User: The target is a SLAP domain-containing protein from unclassified Solibacillus.

Target sequence: MQQLQFEAAWDKTIAVKDRVFIEQLFEQTKDNSQNLIQCVPVRVAVNHRNQLLVTVLIHNFQEDVLRFMKTKVGCHIQGHYFTQLFTIPALVIPPKASMPWTFIFEVEIIENDLNMTPPSVHIEEN

Starting nanobody, numbered sequentially along the chain: QVQLVETGGGLVQPGGSLRLSCAASGFIFSWYVMGWARQVPGKGLEWVSYIYPAGVTTYQDSVKGRFTISRDNAKSTVYLQMNSLKPEDTAVYYCATVGLGLGDGEEKDSWGQGTQVTVSS

Predicted structure:
Amino acid sequence: MQQLQFEAAWDKTIAVKDRVFIEQLFEQTKDNSQNLIQCVPVRVAVNHRNQLLVTVLIHNFQEDVLRFMKTKVGCHIQGHYFTQLFTIPALVIPPKASMPWTFIFEVEIIENDLNMTPPSVHIEEN
Amino acid sequence: QVQLVETGGGLVQPGGSLRLSCAASGFIFSWYVMGWARQVPGKGLEWVSYIYPAGVTTYQDSVKGRFTISRDNAKSTVYLQMNSLKPEDTAVYYCATVGLGLGDGEEKDSWGQGTQVTVSS
């Protein structure tokens, strides 16, 4: 049975409201195992350093642990596609577990309002 | 400057339907969780429904099966179709962007002015 978990620092600091939103998204998406590793977008933002903050709920539907060691993560936003390698020792997603995470992409968004498609994120296994 | 403008409220009989619309501007609509909340007389503000960027929806138990939230990213508009309305659905309904701090401080919700829905025989 898929279980929602939080990385230790997230678990300590997440506001009650935000936790509820993540829990509800988990309940609505925990059975949608179209892919063995699936990211459900929660929110996109740009910080004052022009870094793209992409928050997702990561479903690990696999029988194996998911770790991030030079792991390629791709993101489609506003008709653009970006990839970046991530090494995140603190993010260890057990088999059949889901965890939220914010990926910070070092990209500049070129203004483009032609395509209002929703954001999407995918994790490539290495 | 975020702007959210609700339309579609009104007076309706029990069992009736209304469709609320919310036109949004001043931000990148497709990036945000959008939602509807309501202020029931004599009670606090409560979330009714929200819709995530990729179209996942959630509903308060009391409205499941009766209300449907949707979004049109091309028009920067979120909708709430309300069917089988009951007197207890009487409230001011607000469109909102959902502010999620997500461990790095508090991001504030942005709200419309609200639209009155009155369900009465």

Reply: All structures and changes in binding described here are computed predictions, not measurements.

User: What does I28M/P53F/D109S do to the nanobody, written as I28->M/P53->F/D109->S? I28 grazes the target's Q78, P53 rests on its P41, V42 and P119, and D109 forms a salt bridge with its K17.

Reply: The variant is predicted to bind much more weakly, and no reliable complex emerges. Serine cannot keep the salt bridge and phenylalanine needs more room than proline, but the substitutions cannot be judged separately.

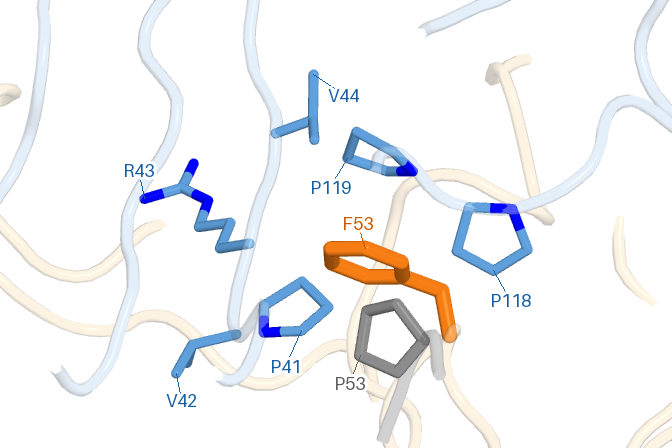
P53->F near the target's P41, V42 and P119, with the old side chain gray, the new one orange and target residues blue. Dashes in these pictures mark polar contacts in a single prediction; the text goes by what most predictions agree on, which may be fewer bonds.

User: What about V33->I/G99->A/K108->Y? V33 brushes the target's V42, G99 has a backbone hydrogen bond to its K17, and K108 makes no lasting contact.

Reply: Predicted binding is much weaker, again without a dependable pose. CDR3 may need glycine's flexibility at 99, though that is not tested alone.

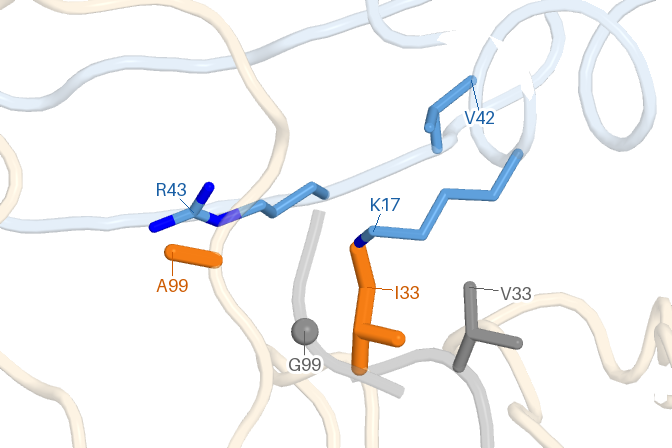
G99->A and V33->I with the target's K17, V42 and R43.

User: And A54->G, in CDR2, where alanine lies against the target's P41?

Reply: This variant is predicted to bind more tightly and becomes the template. Glycine hardly reaches P41, and the binder's N73 loses its hydrogen bond to the target's M116 backbone. The contacts do not explain the gain.

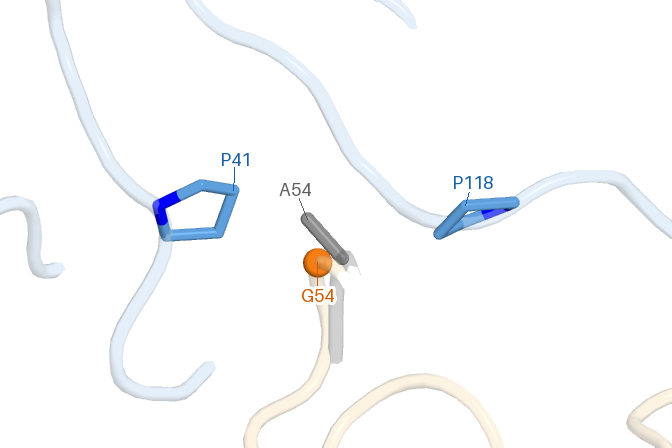
A54->G beside the target's P41 and P118.

User: L102 in CDR3 packs against the target's W10, D18, R43 and T55, with a backbone hydrogen bond to D18. What does L102->V do?

Reply: It is predicted to bind more weakly. Valine keeps W10 and picks up I14 but loses the other contacts, including the hydrogen bond. It is probably too short to bridge the target's helices and strands here.

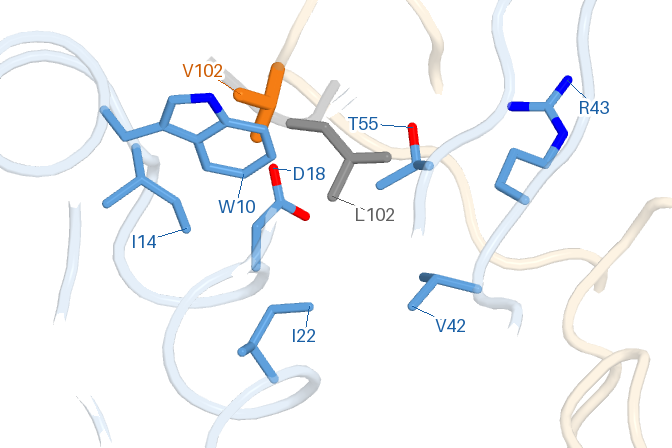
L102->V among the target's W10, I14, D18, R43 and T55.

User: How about G101->S/L102->I/G103->A? Around that same leucine, G101 and G103 make backbone hydrogen bonds to the target's D18 and T13, respectively.

Reply: Tighter binding is predicted, so all three enter the template. S101 and I102 keep the backbone bonds to D18, and I102 still reaches W10 and T55. The target's R43 loses its bond to the binder's L100 backbone but gains packing from A103 and a hydrogen bond from Y32. That rearrangement may help, although no single substitution can be credited.

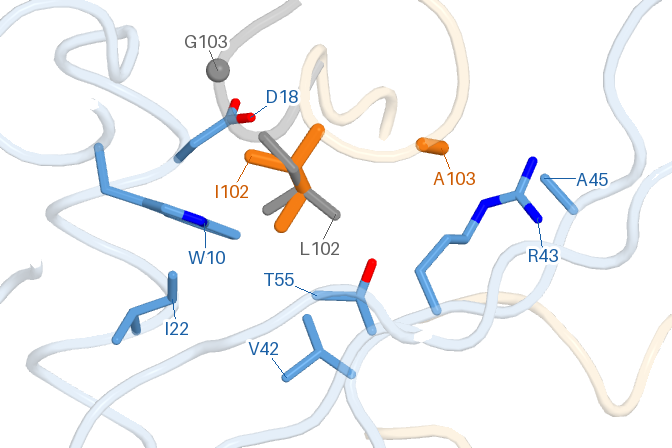
L102->I and G103->A with the target's W10, D18, R43 and T55.

User: What does P53->F do alone, replacing the proline on the target's P41, V42 and P119?

Reply: The variant is predicted to bind much more weakly. Phenylalanine adds the target's R43 and V44, but the binder's W31 loses the target's L52, I102 loses T55, and F29 loses a backbone bond to N115. The ring seems to push other parts of the interface out of place.

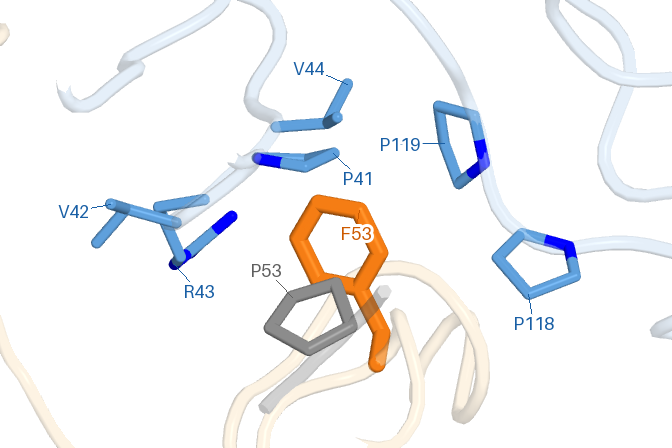
P53->F against the target's P41 to V44 and P119.

User: And I28->L/T57->I/G99->F? I28 lies on the target's Q78, T57 skims its Q28, and G99 bonds to its K17 through the backbone.

Reply: Much weaker binding is predicted, in a different pose. L28 and I57 make no lasting contact, while F99 occupies the site around the target's W10, D18 and T55 that held the binder's I102. Its many contacts apparently do not make up for the original arrangement.

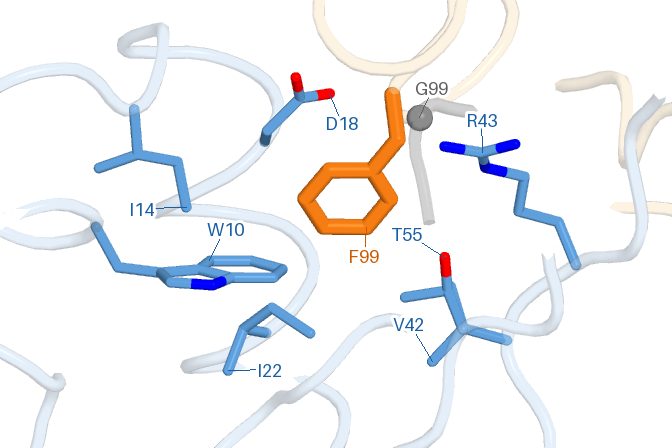
G99->F near the target's W10, D18, R43 and T55, with the template overlaid on the variant.

User: What about G54->N/L100->I/S101->D? G54 grazes the target's P41, L100 packs against its D18 and F21, and S101 has the backbone bond to D18.

Reply: This one is predicted to bind much more weakly. N54 meets P41 and D101 keeps the backbone bond, but I100 and I102 both lose D18, and P53 loses P41. An acid beside the target's acidic D18, or a branch close to the backbone at 100, could be unsettling CDR3.

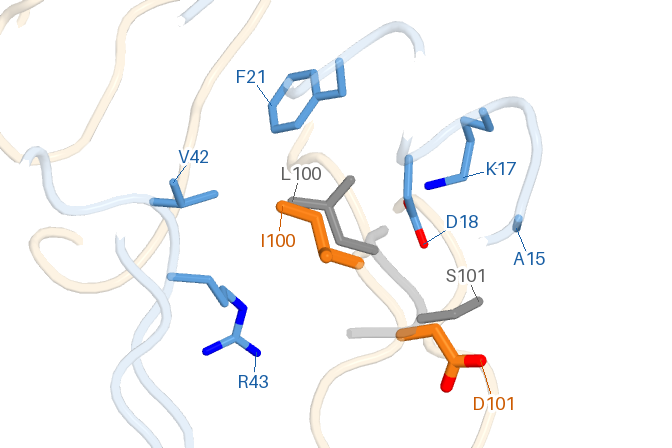
L100->I and S101->D near the target's K17, D18 and F21.

User: How does V33->I/P53->L/S101->G fare? V33 now sits on the target's F21, P53 on its P41, V42 and P119, and S101 bonds to its D18.

Reply: The variant is predicted to bind more tightly and is the new template. I33 stays on F21, the restored G101 keeps the backbone bond, and L53 adds R43 to the proline's contacts. Leucine may fill that spot without an aromatic ring's crowding, but the gain belongs to the trio.

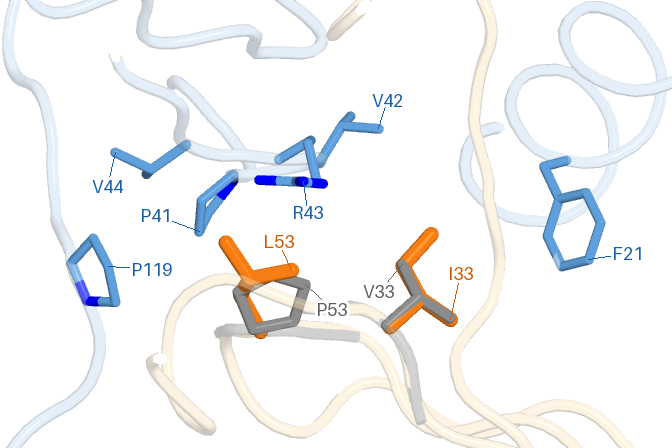
P53->L and V33->I with the target's F21, P41, V42, R43 and P119.

User: W31 in CDR1 covers the target's V44, A45, V46, L52, I77, Q78 and I109, and its backbone pairs with that of V44. What happens with W31->K?

Reply: Predicted binding is much weaker, and the pose changes. Lysine instead forms a salt bridge with the target's E111 and a backbone bond to its N115. A slim, charged side chain is probably a poor cover for that broad, mostly hydrophobic patch.

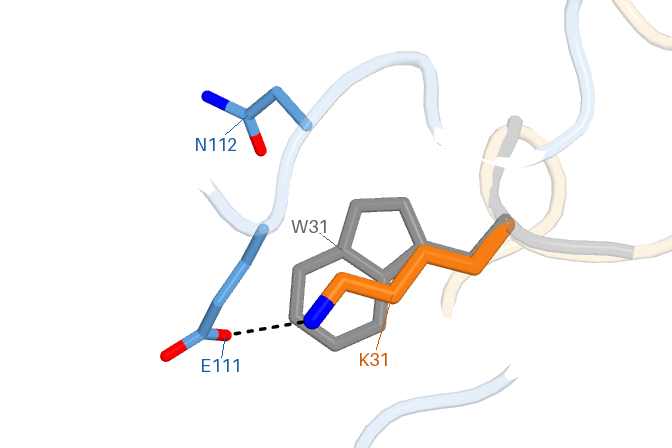
W31->K near the target's E111 and N112, with the template overlaid on the variant.

User: And W31->L/I102->L/E107->D? W31 covers that patch, I102 touches the target's W10, D18 and T55, and E107 forms a salt bridge with its R43.

Reply: It is predicted to bind much more weakly. L31 reaches only V44, I77 and P119, the shorter D107 loses the salt bridge, and the binder's Y32 loses R43 too. L102 regains leucine's earlier contacts, so the other two substitutions are likelier causes.

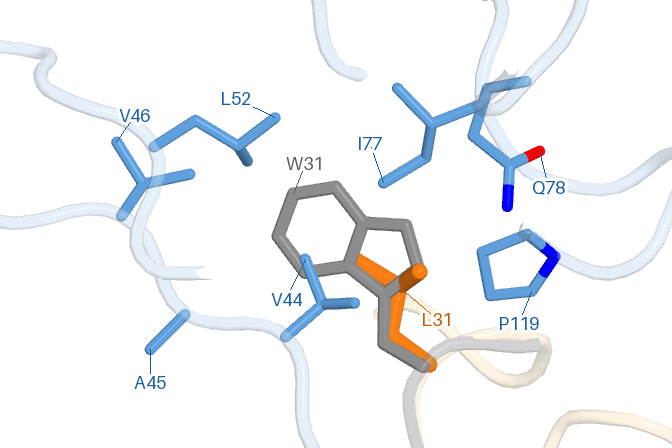
W31->L with the target's V44, V46, L52, I77 and P119.

User: What of I28->F/L100->G/I102->L? I28 brushes the target's Q78 and E111, L100 lies on its D18 and F21, and I102 on its W10, D18 and T55.

Reply: Much weaker binding is predicted, with no trustworthy pose. Removing the side chain that covers F21 is a plausible cause, though the added bulk at 28 could also matter.

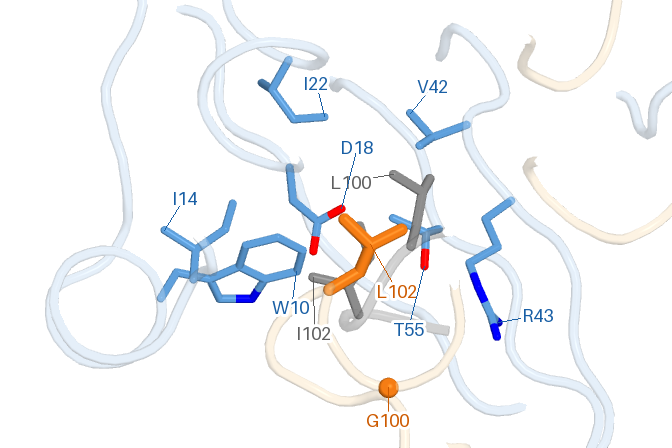
I102->L and L100->G near the target's W10, D18, V42 and R43.

User: And I33->T/T58->S/L100->Y? I33 rests on the target's F21, L100 on its F21 and D18, and T58 just reaches its Q24 and Q28.

Reply: The variant is predicted to bind much more weakly. T33 trades F21 for a hydrogen bond to the V42 backbone, and S58 only grazes Q24. Y100 spreads onto V42 and R43, while the binder's I102 loses T55. Lost hydrophobic packing and crowding in CDR3 may both contribute.

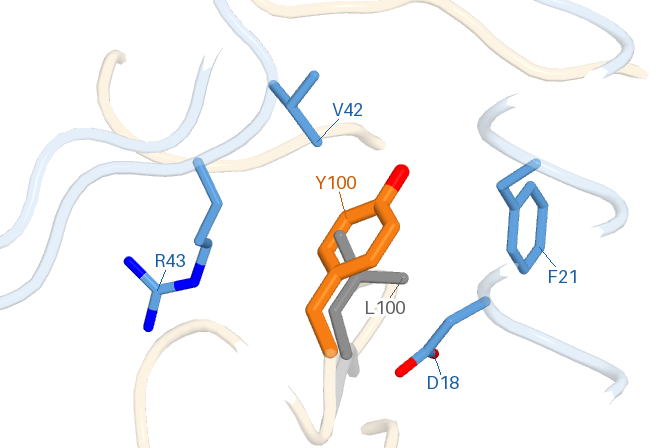
L100->Y with the target's D18, F21, V42 and R43.

User: What does L53->W do, where leucine meets the target's P41, V42, R43 and P119?

Reply: Predicted binding is much weaker, and no convincing complex forms. Together with the phenylalanine result, this suggests room for leucine but not for an aromatic ring.

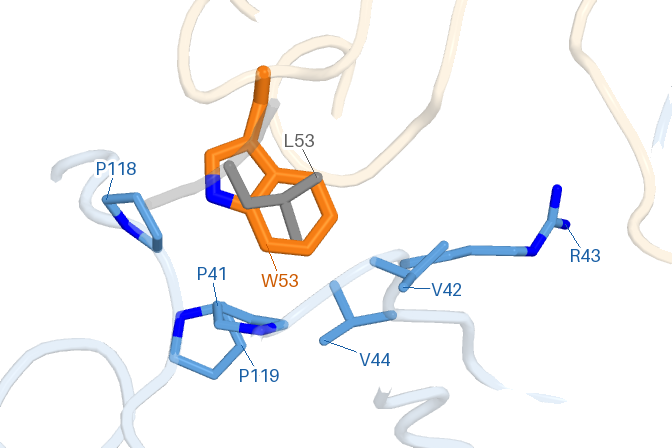
L53->W beside the target's P41 to V44 and P119.

User: How about Y52->F/T58->V/G101->N? Y52 lies on the target's F21 and L25 and hydrogen bonds to the F21 backbone. T58 skims its Q24 and Q28, and G101 bonds to its D18.

Reply: It is predicted to bind about as tightly, so the template stays. F52 keeps the packing without the hydrogen bond, V58 meets Q24, and N101 keeps the backbone bond, though I33 loses F21. The hydroxyl at 52 looks dispensable, unless the substitutions offset one another.

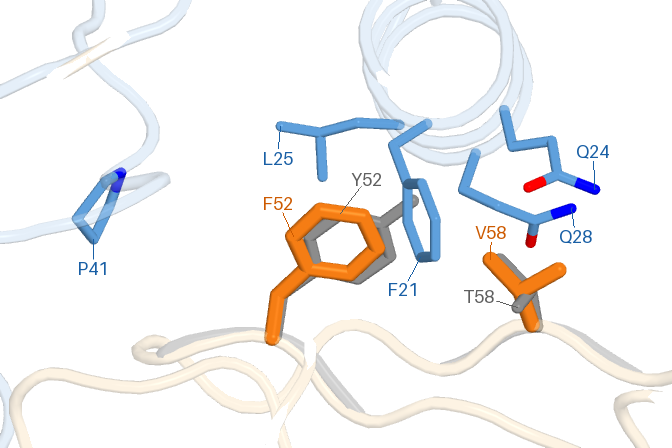
Y52->F and T58->V with the target's F21, Q24, L25 and Q28.

User: And W31->F/L53->P/V98->M? W31 covers the patch around the target's V44, L53 sits by its P41 and P119, and V98 touches its F21.

Reply: This variant is predicted to bind much more weakly and has no reliable pose. Earlier templates accommodate proline at 53, which points more toward the smaller ring at 31 or the longer chain at 98.

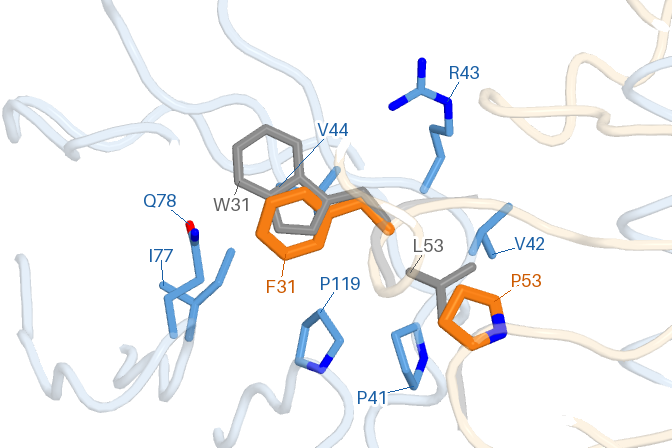
W31->F and L53->P near the target's P41, V44, I77 and P119, with the variant overlaid on the template.

User: What about W31->L/Y50->W/Y52->L? Besides W31 on its patch, Y50 packs against the target's F21, and Y52 against its F21 and L25.

Reply: Much weaker binding is predicted, without a credible pose. Two hydrophobic contact areas change at once, so their effects cannot be separated.

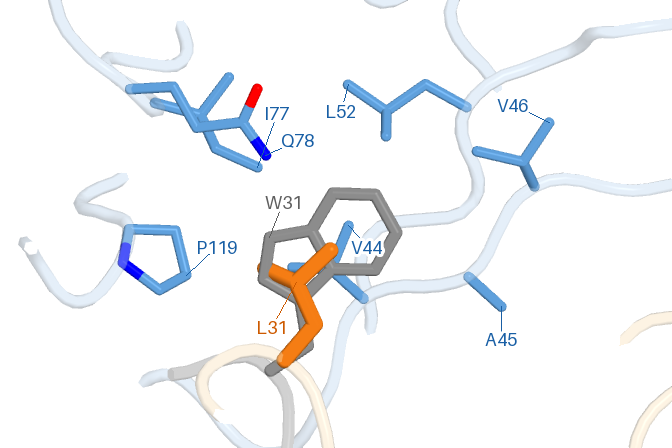
W31->L near the target's V44, V46, L52 and I77.

User: And I28->T/W31->F/I33->V? I28 grazes the target's Q78 and E111, W31 spans its patch from V44 to I109, and I33 lies on its F21.

Reply: The variant is predicted to bind much more weakly. T28 makes only glancing contacts and V33 stays on F21. F31 keeps the backbone bond and packing with V44, I77 and Q78, but misses A45, V46, L52 and I109, suggesting that one ring is too small.

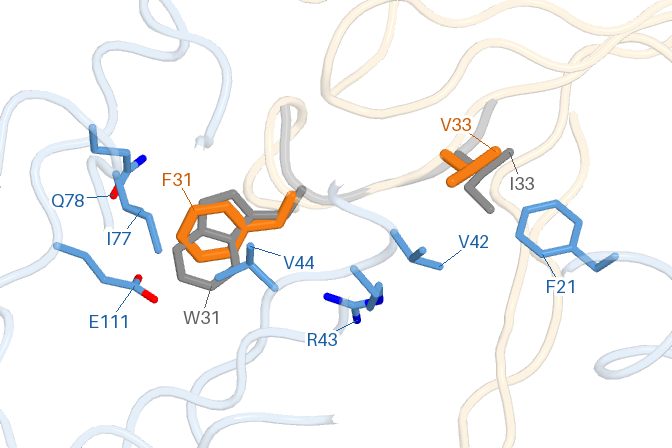
W31->F and I33->V with the target's F21, V44, I77 and Q78.

User: Which design comes out best, and what does this target want?

Reply: The best carries V33->I/P53->L/A54->G/L102->I/G103->A. It is predicted to bind much more tightly than the starting nanobody, with a confidently modelled interface.

Final sequence: QVQLVETGGGLVQPGGSLRLSCAASGFIFSWYIMGWARQVPGKGLEWVSYIYLGGVTTYQDSVKGRFTISRDNAKSTVYLQMNSLKPEDTAVYYCATVGLGIADGEEKDSWGQGTQVTVSS

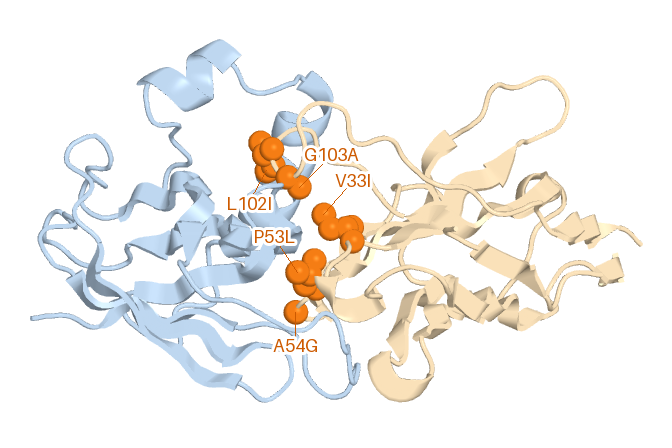
The final complex, with the target pale blue, the binder pale orange and side chains that differ from the start as orange spheres.

The predictions favor tryptophan at binder position 31, covering the hydrophobic patch around the target's V44. They favor leucine at 53 and glycine at 54 near its P41, and isoleucine or leucine at 102 between its W10, D18 and T55.

The target's F21 is best surrounded by the binder's I33, Y50, V98, L100 and an aromatic ring at 52. The favored design also keeps G99 and D109 at the target's K17, and Y32, A103 and E107 at its R43. Position 101 bonds through its backbone and appears to accept glycine, serine or asparagine.

The predictions argue against lysine at 31, aromatic rings at 53 and valine at 102. On evidence from combined substitutions only, they also disfavor smaller hydrophobic residues at 31, replacing G99 or L100, an acid at 101, and breaking either salt bridge.